The target is the acyl carrier protein from Nocardia.

Target sequence: MNEFDAVTERVLTMFSRGLHAVEIDQDTPLLDYGLDSVRSVELVIELEREFGITISDEEAATLHTARAVIACVTSKTIRTGPTRAEARA

Starting minibinder sequence: SNNLSQKEIEKIRRILNFEFKKIRKRWELAENASPEEKEELRKEFYKEAEKVIEKVAKKFGLDEELKQRLEFALLDQISLATQ

Modelled complex:
């Protein structure tokens, strides 16, 4: 499983649980699942903890779909080194 | 009383800032709206902000004084940003 697919699976699982949804469609606006500002920040904090990353409040406010969240998390977890994500010594 | 941990204080700050950033973006996207539509949007922003403050106060057990101070600060930010 590549890193993008692993991030995708973990994010969708977190959001399915956090939004009480059976399945999260990646392109459906998260607002349609009942997301509000309090729950949004809670999920962002969980993402930061889960992936060891930092997501600013301004960045978070632009993340309207699970696809956008996955892209954001992926870029922050992989960009520390082009080949380092799974080749840990 | 308001015996909030440092982590709780930071979470509250993030929630309010997140709400303000969302509101600011919606205002920017409404740049070409009519004056009447902009005024209705401002009313909607104030109502939304009041709802967020109410949820925060309930979730974190804020007393009325702190709740009102946070509400005033957020509403003031919105007013300044939507002038």
């Amino acid at each position: 499983m590549n890193e993008f697919d692993a991030v995708t699976e973990r994010v969708l699982t977190m959001f399915s649980r956090g939004l009480h949804a059976v399945e999260i469609d990646q392109d459906t606006p998260l607002l349609d699942y009942g997301l509000d500002s309090v729950r949004s920040v809670e999920l962002v904090i969980e993402l930061e903890r889960e992936f060891g990353i930092t997501i600013s409040d301004e960045e978070a406010a632009t993340l309207h779909t699970a696809r956008a969240v996955i892209a954001c998390v992926t870029s922050k977890t992989i960009r520390t080194g082009p080949t380092r994500a799974e080749a840990r010594a | 009383s308001n015996n909030l941990s440092q982590k709780e204080i930071e979470k509250i700050r993030r929630i309010l800032n997140f709400e303000f950033k969302k509101i600011r973006k919606r205002w920017e996207l409404a740049e070409n709206a009519s004056p009447e539509e902009k005024e209705e949007l401002r009313k909607e922003f104030y109502k939304e902000a009041e709802k967020v403050i109410e949820k925060v106060a309930k979730k974190f057990g804020l007393d009325e004084e702190l709740k009102q101070r946070l509400e005033f600060a957020l509403l003031d930010q919105i007013s300044l940003a939507t002038q």

All structures and binding outcomes here are computed predictions, not laboratory measurements.

Following I15V and K55Q, the target is predicted to be bound less well than by the starting design, our first baseline. The binder's V15, in helix 1, still lies against the target's S37, V38 and V41, though with a smaller side chain. In helix 2, Q55 touches the target's D36 but cannot form lysine's salt bridge to it. Either thinner packing or the lost charge could explain the drop, and neither substitution is kept.

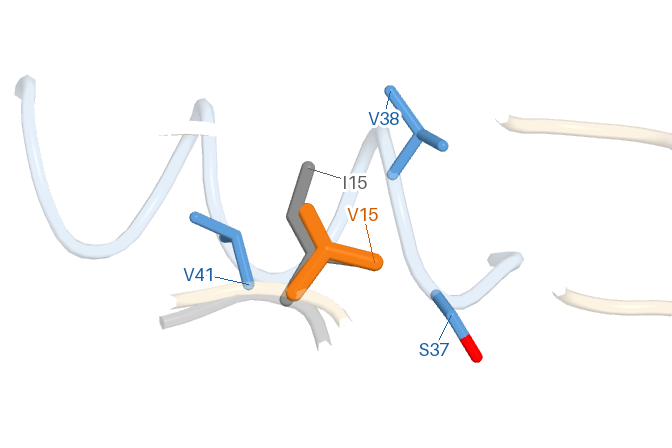
I15V beside the target's S37, V38 and V41, with the old side chain gray, the new one orange and target residues blue. In every panel, a dashed line is a polar contact in that particular model; the discussion ignores those that don't recur across predictions.

For the N17Q and R24Y mutant, predicted affinity falls far below the baseline. The binder's N17 hydrogen-bonds to the target's D57, while R24 has no stable contact. A longer amide at position 17 might fit poorly, but the mutant cannot be placed reliably on the target, so the cause stays open.

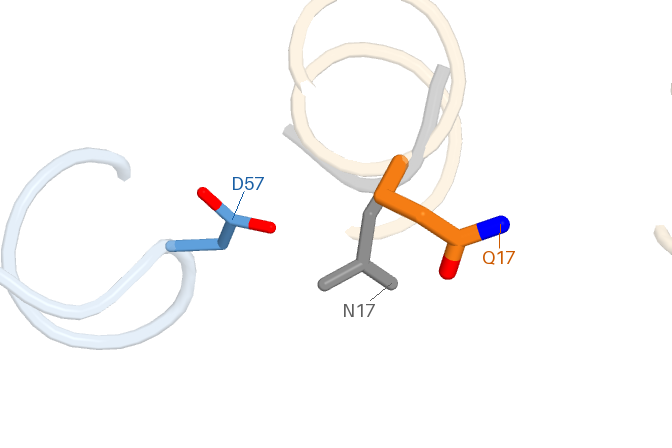
N17Q next to the target's D57.

Here's what R14K and K59R do to this binder: they sharply lower its computed affinity and leave no dependable pose. In the baseline, R14 forms salt bridges with the target's E48 and D57 and hydrogen-bonds to its I55 backbone, while the binder's K59 pairs with the target's E42. Both substitutions preserve charge, which suggests that shape and hydrogen-bonding geometry matter too.

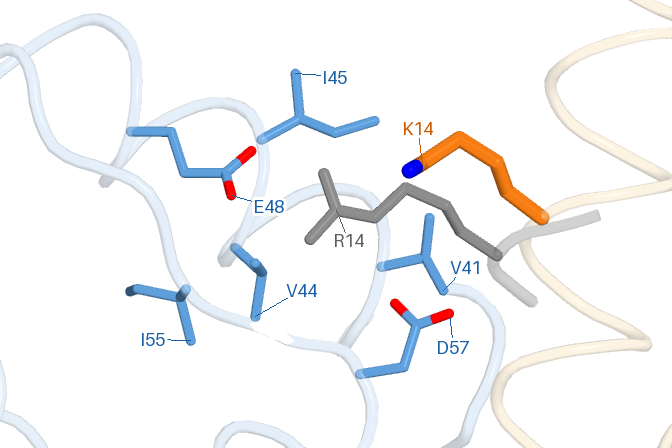
R14K among the target's E48, I55, D57 and their neighbours.

Versus the baseline, the E19K and K55Y mutant is expected to bind far worse, and its placement is uncertain. The binder's E19, which hydrogen-bonds to the target's S37, has its charge reversed, and position 55 loses the charge that pairs with the target's D36. Either could unsettle this end of the interface.

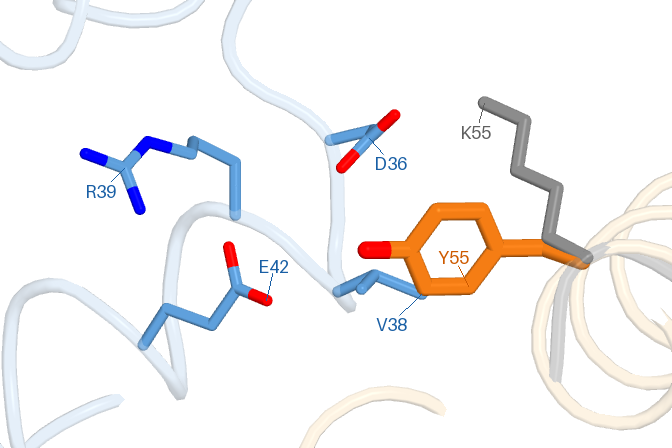
K55Y overlaid on the baseline pose, near the target's D36, V38, R39 and E42.

With N17Y and E19T, the target is predicted to be held far more weakly than by the baseline. The original side chains hydrogen-bond to the target's D57 and S37, respectively. Tyrosine may be too bulky or threonine too short, but there is no trustworthy complex in which to check.

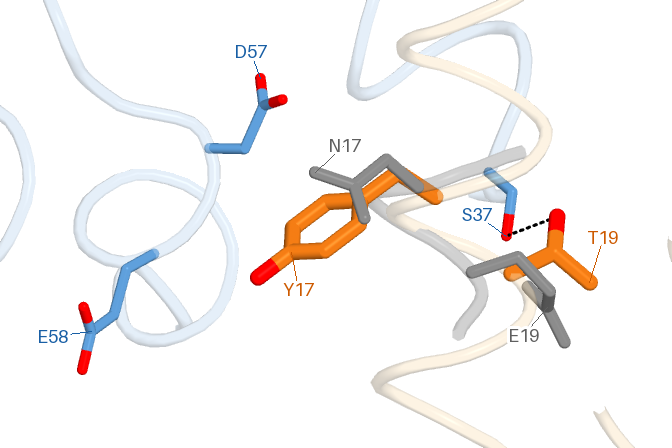
N17Y and E19T with the target's S37, D57 and E58.

For the F18Y and K59Q mutant, modelled affinity stays about level. Y18 keeps phenylalanine's packing against the target's S37, S40, V41, A60 and A61, and adds a hydrogen bond to S40. Q59 trades a salt bridge with the target's E42 for a hydrogen bond and loses touch with its V38. The effects may cancel or may each be small, and the baseline stands.

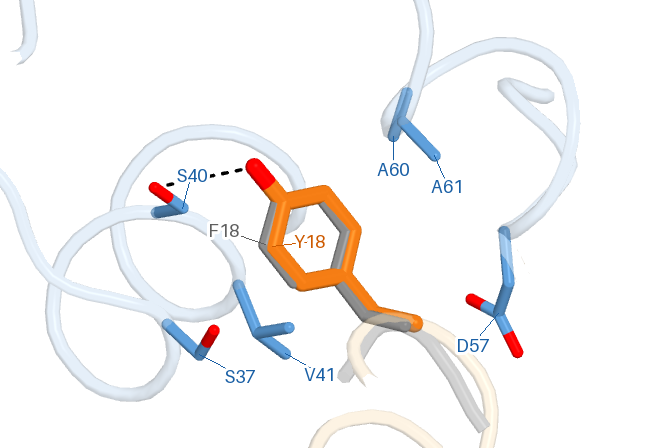
F18Y amid the target's S37, S40, V41, A60 and A61.

Together, K11Q and N17I raise predicted affinity. Q11 rests on the target's I45 just as lysine does. I17 gives up the hydrogen bond to the target's D57 but still packs against it, so that bond appears dispensable. Nearby, the binder's K21 gains a salt bridge to the target's E58 and contact with its D57 and A61, while the binder's F18 and K22 lose their respective contacts with the target's A61 and S37. Neither substitution can be credited alone, and both enter the new baseline.

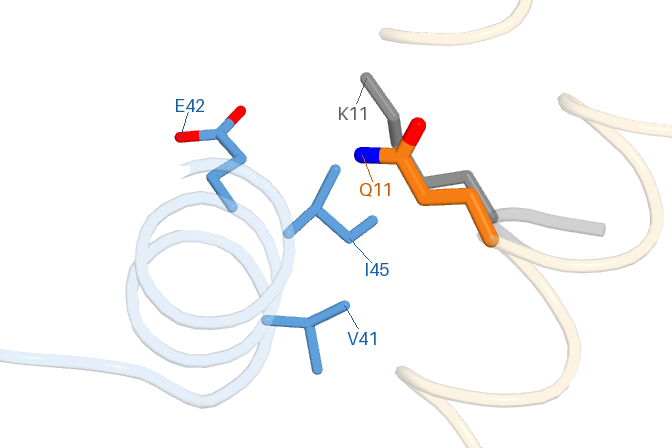
K11Q beside the target's V41, E42 and I45.

Versus this new baseline, the Q6E and F18H mutant is predicted to bind better. Position 6 makes no lasting contact before or after. H18 retains the ring packing on the target's S37, S40, V41 and A60 and adds a hydrogen bond to S37, which also gains a backbone hydrogen bond with the binder's E19. A polar ring plausibly suits this mix of serines and small nonpolar residues, though a contribution from E6 cannot be excluded. Both substitutions are carried forward.

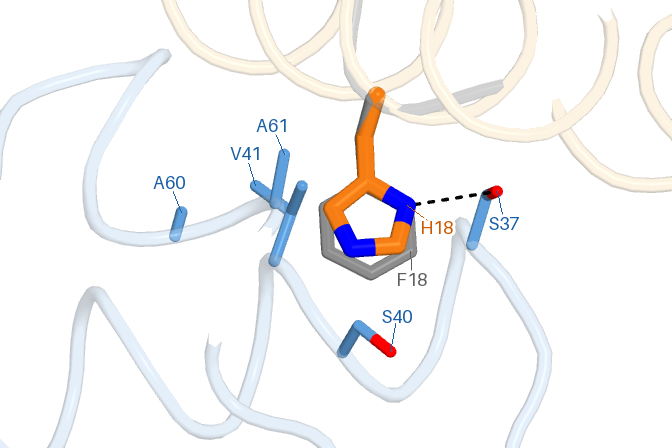
F18H against the target's S37, S40, V41, A60 and A61.

Following K21L and L29A, the target is expected to be bound about as well as by the baseline. L21 loses the salt bridge to the target's E58 but lies against its D57, E58 and A61, and the binder's position 29 stays out of contact. Packing may therefore serve as well as charge at position 21. The pair is not adopted.

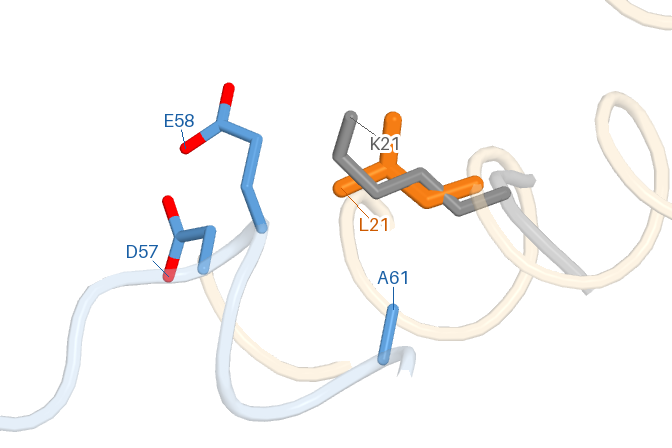
K21L near the target's D57, E58 and A61.

For the R14I and H18A mutant, computed affinity falls steeply. Isoleucine cannot replace arginine's salt bridges to the target's E48 and D57, and alanine removes the ring that sits on its S37, S40, V41 and A60. The binder adopts a different pose in which neither new residue holds a contact, consistent with the loss of an anchor at one or both positions.

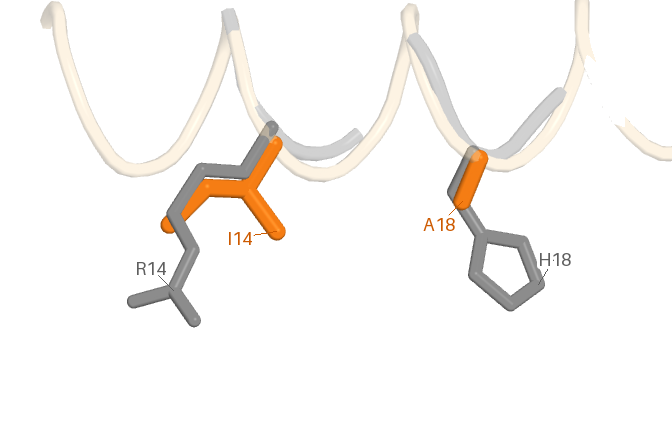
H18A and R14I, with the baseline overlaid on the mutant's pose and no target residue near enough to draw.

Introducing K51R and V52I leaves predicted affinity essentially unchanged. Position 51 does not engage the target with either side chain. V52 only grazes the target's V38, and the larger I52 reaches its D36. Nonpolar contact with an aspartate probably offers little, and the baseline is retained.

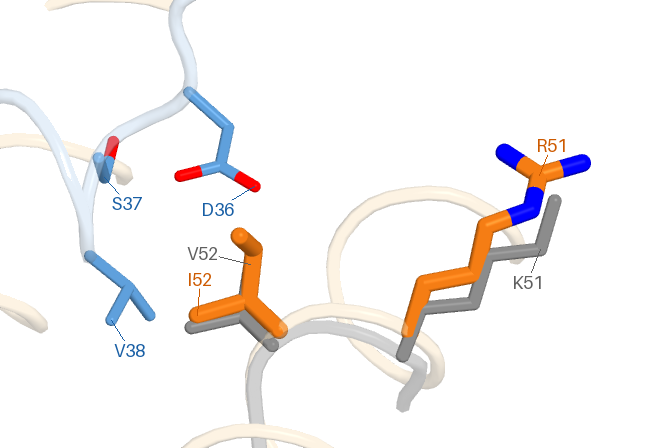
V52I and K51R with the target's D36, S37 and V38.

Compared with the baseline, the R14L and K55E mutant is modelled to bind far worse, with no reliable pose. Leucine offers no charge to the target's E48 and D57, and glutamate puts a negative charge where lysine pairs with its D36. Both changes seem ill suited to so acidic a surface.

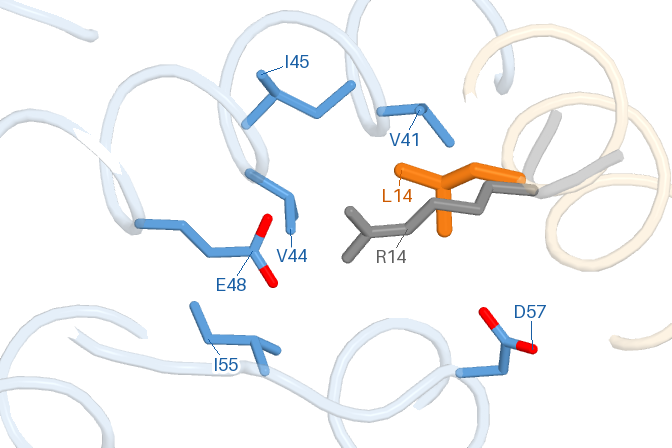
R14L overlaid on the baseline pose, near the target's V41, E48, I55 and D57.

After R14N and K21D, the target is predicted to be bound much less well than by the baseline. The binder's R14 and K21 form salt bridges with the target's acidic E48, D57 and E58 between them. In the mutant, the pose changes and neither position keeps a steady contact. Asparagine is probably too short and lacks the charge, while aspartate may be repelled.

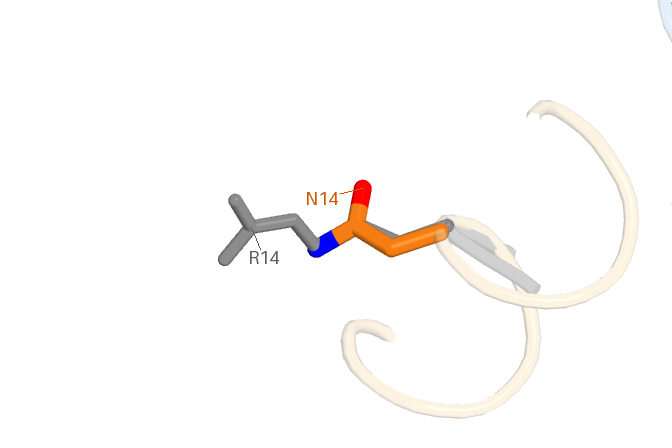
R14N, with the baseline superimposed on the mutant's pose and no target residue within drawing range.

For the E19D and K22R mutant, predicted affinity falls. D19 keeps the backbone hydrogen bond with the target's S37 but loses the side-chain one, while position 22 only brushes that serine as either lysine or arginine. Since both charges are preserved, the shorter reach of aspartate is the likeliest explanation.

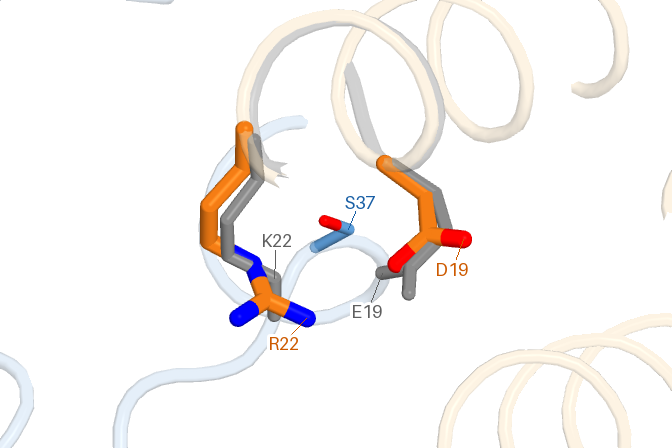
E19D and K22R beside the target's S37.

Here's what R14K and K55A do: they greatly lower expected affinity and leave the pose unresolved. Alanine removes lysine's means of pairing with the target's D36 and reaching its V38. At position 14, lysine lacks the broad guanidinium group with which arginine spans the target's E48, D57 and I55 backbone. R14K again accompanies a large loss, now with a different partner, which points toward a need for arginine without isolating it.

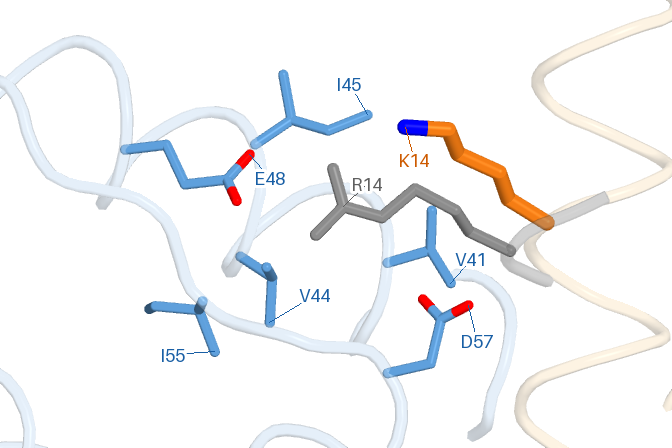
R14K with the target's V41, V44, I45, E48, I55 and D57.

Against the baseline, the R14H and I15T mutant is predicted to bind far worse. Histidine is shorter than arginine and mostly neutral, a poor match for the target's E48 and D57. Threonine brings a hydroxyl to where isoleucine covers the target's V38 and V41. The binder sits differently, with neither new residue in stable contact, and either loss could be responsible.

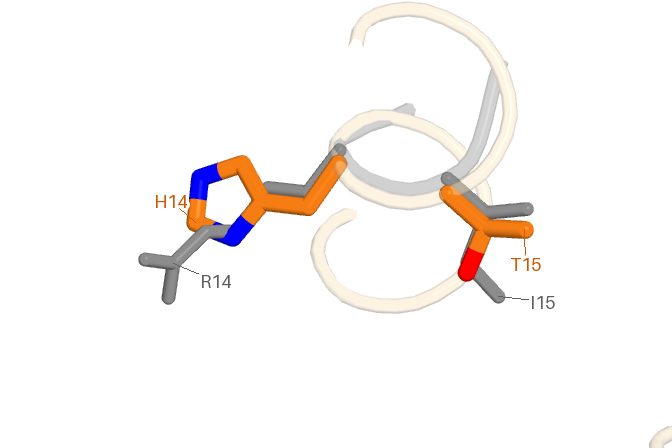
R14H and I15T, with the baseline placed on the mutant's pose and no target residue close enough to show.

Following E19A and K21H, modelled binding is far weaker than the baseline's. A19 loses the hydrogen bonding to the target's S37 and scarcely reaches it. H21 touches the target's D57 and E58 but gives up the salt bridge and the contact with its A61. New packing by the binder's R14, H18 and K22 does not compensate. Because the K21L mutant tolerates losing the same salt bridge, E19A is the stronger suspect.

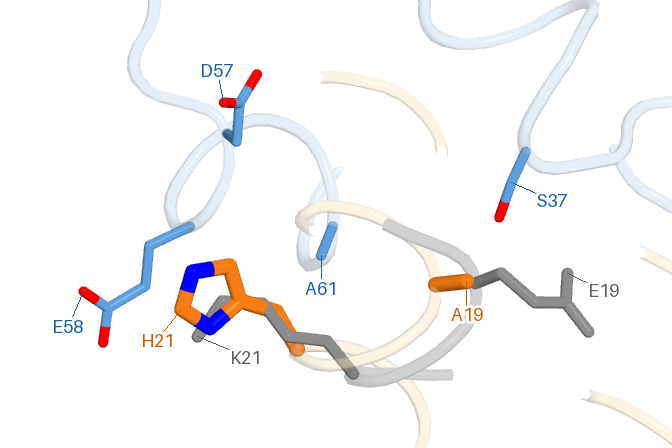
K21H and E19A with the target's S37, D57, E58 and A61.

For the I15F and K59Y mutant, computed affinity drops far below the baseline, and no convincing pose emerges. Phenylalanine may be too large for isoleucine's place against the target's S37, V38 and V41, and tyrosine cannot form a salt bridge with its E42. The K59Q mutant loses that bridge without a net cost, so crowding at position 15 seems more likely, although tyrosine's bulk could also matter.

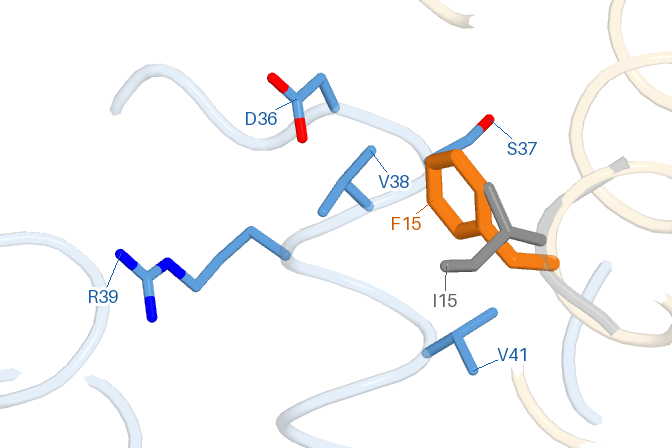
I15F overlaid on the baseline pose, near the target's S37, V38 and V41.

The best design overall carries Q6E, K11Q, N17I and F18H, and is predicted to bind far better than the starting design.

Final sequence: SNNLSEKEIEQIRRILIHEFKKIRKRWELAENASPEEKEELRKEFYKEAEKVIEKVAKKFGLDEELKQRLEFALLDQISLATQ

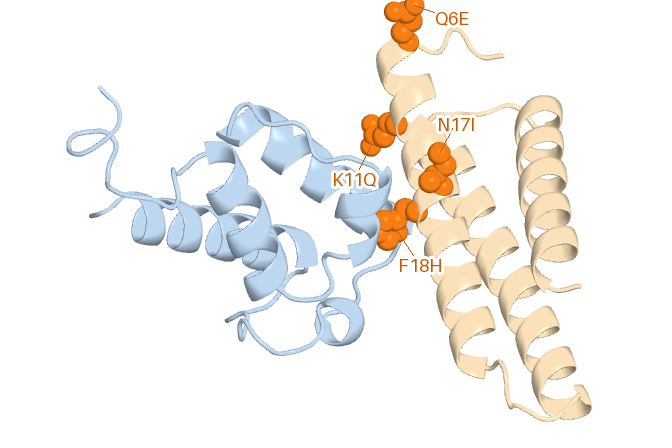
The final complex, with the target pale blue, the binder pale orange and side chains that differ from the start as orange spheres.

The predictions favor a binder whose first helix covers the target's small nonpolar patch and engages the polar residues around it. Arginine is preferred at binder position 14, where it reaches the target's E48, D57 and I55 backbone. Every mutant replacing it fares far worse, though each also carries another substitution. Position 15 favors isoleucine against the target's V38 and V41. Position 18 suits a ring, with histidine also hydrogen-bonding to the target's S37, and position 19 favors glutamate, long enough to bond to that same serine.

Around this core, the binder's Q11 and I17 are favored as a pair, resting on the target's I45 and D57, and position 21 appears to accept lysine or leucine. On helix 2, K55 and K59 meet the target's D36 and E42, with the charge at 55 seemingly the harder to spare. The predictions advise against replacing R14, shortening E19, changing the size or polarity of I15, and putting acidic residues at binder positions 21 or 55, where they would face the target's own negative charges.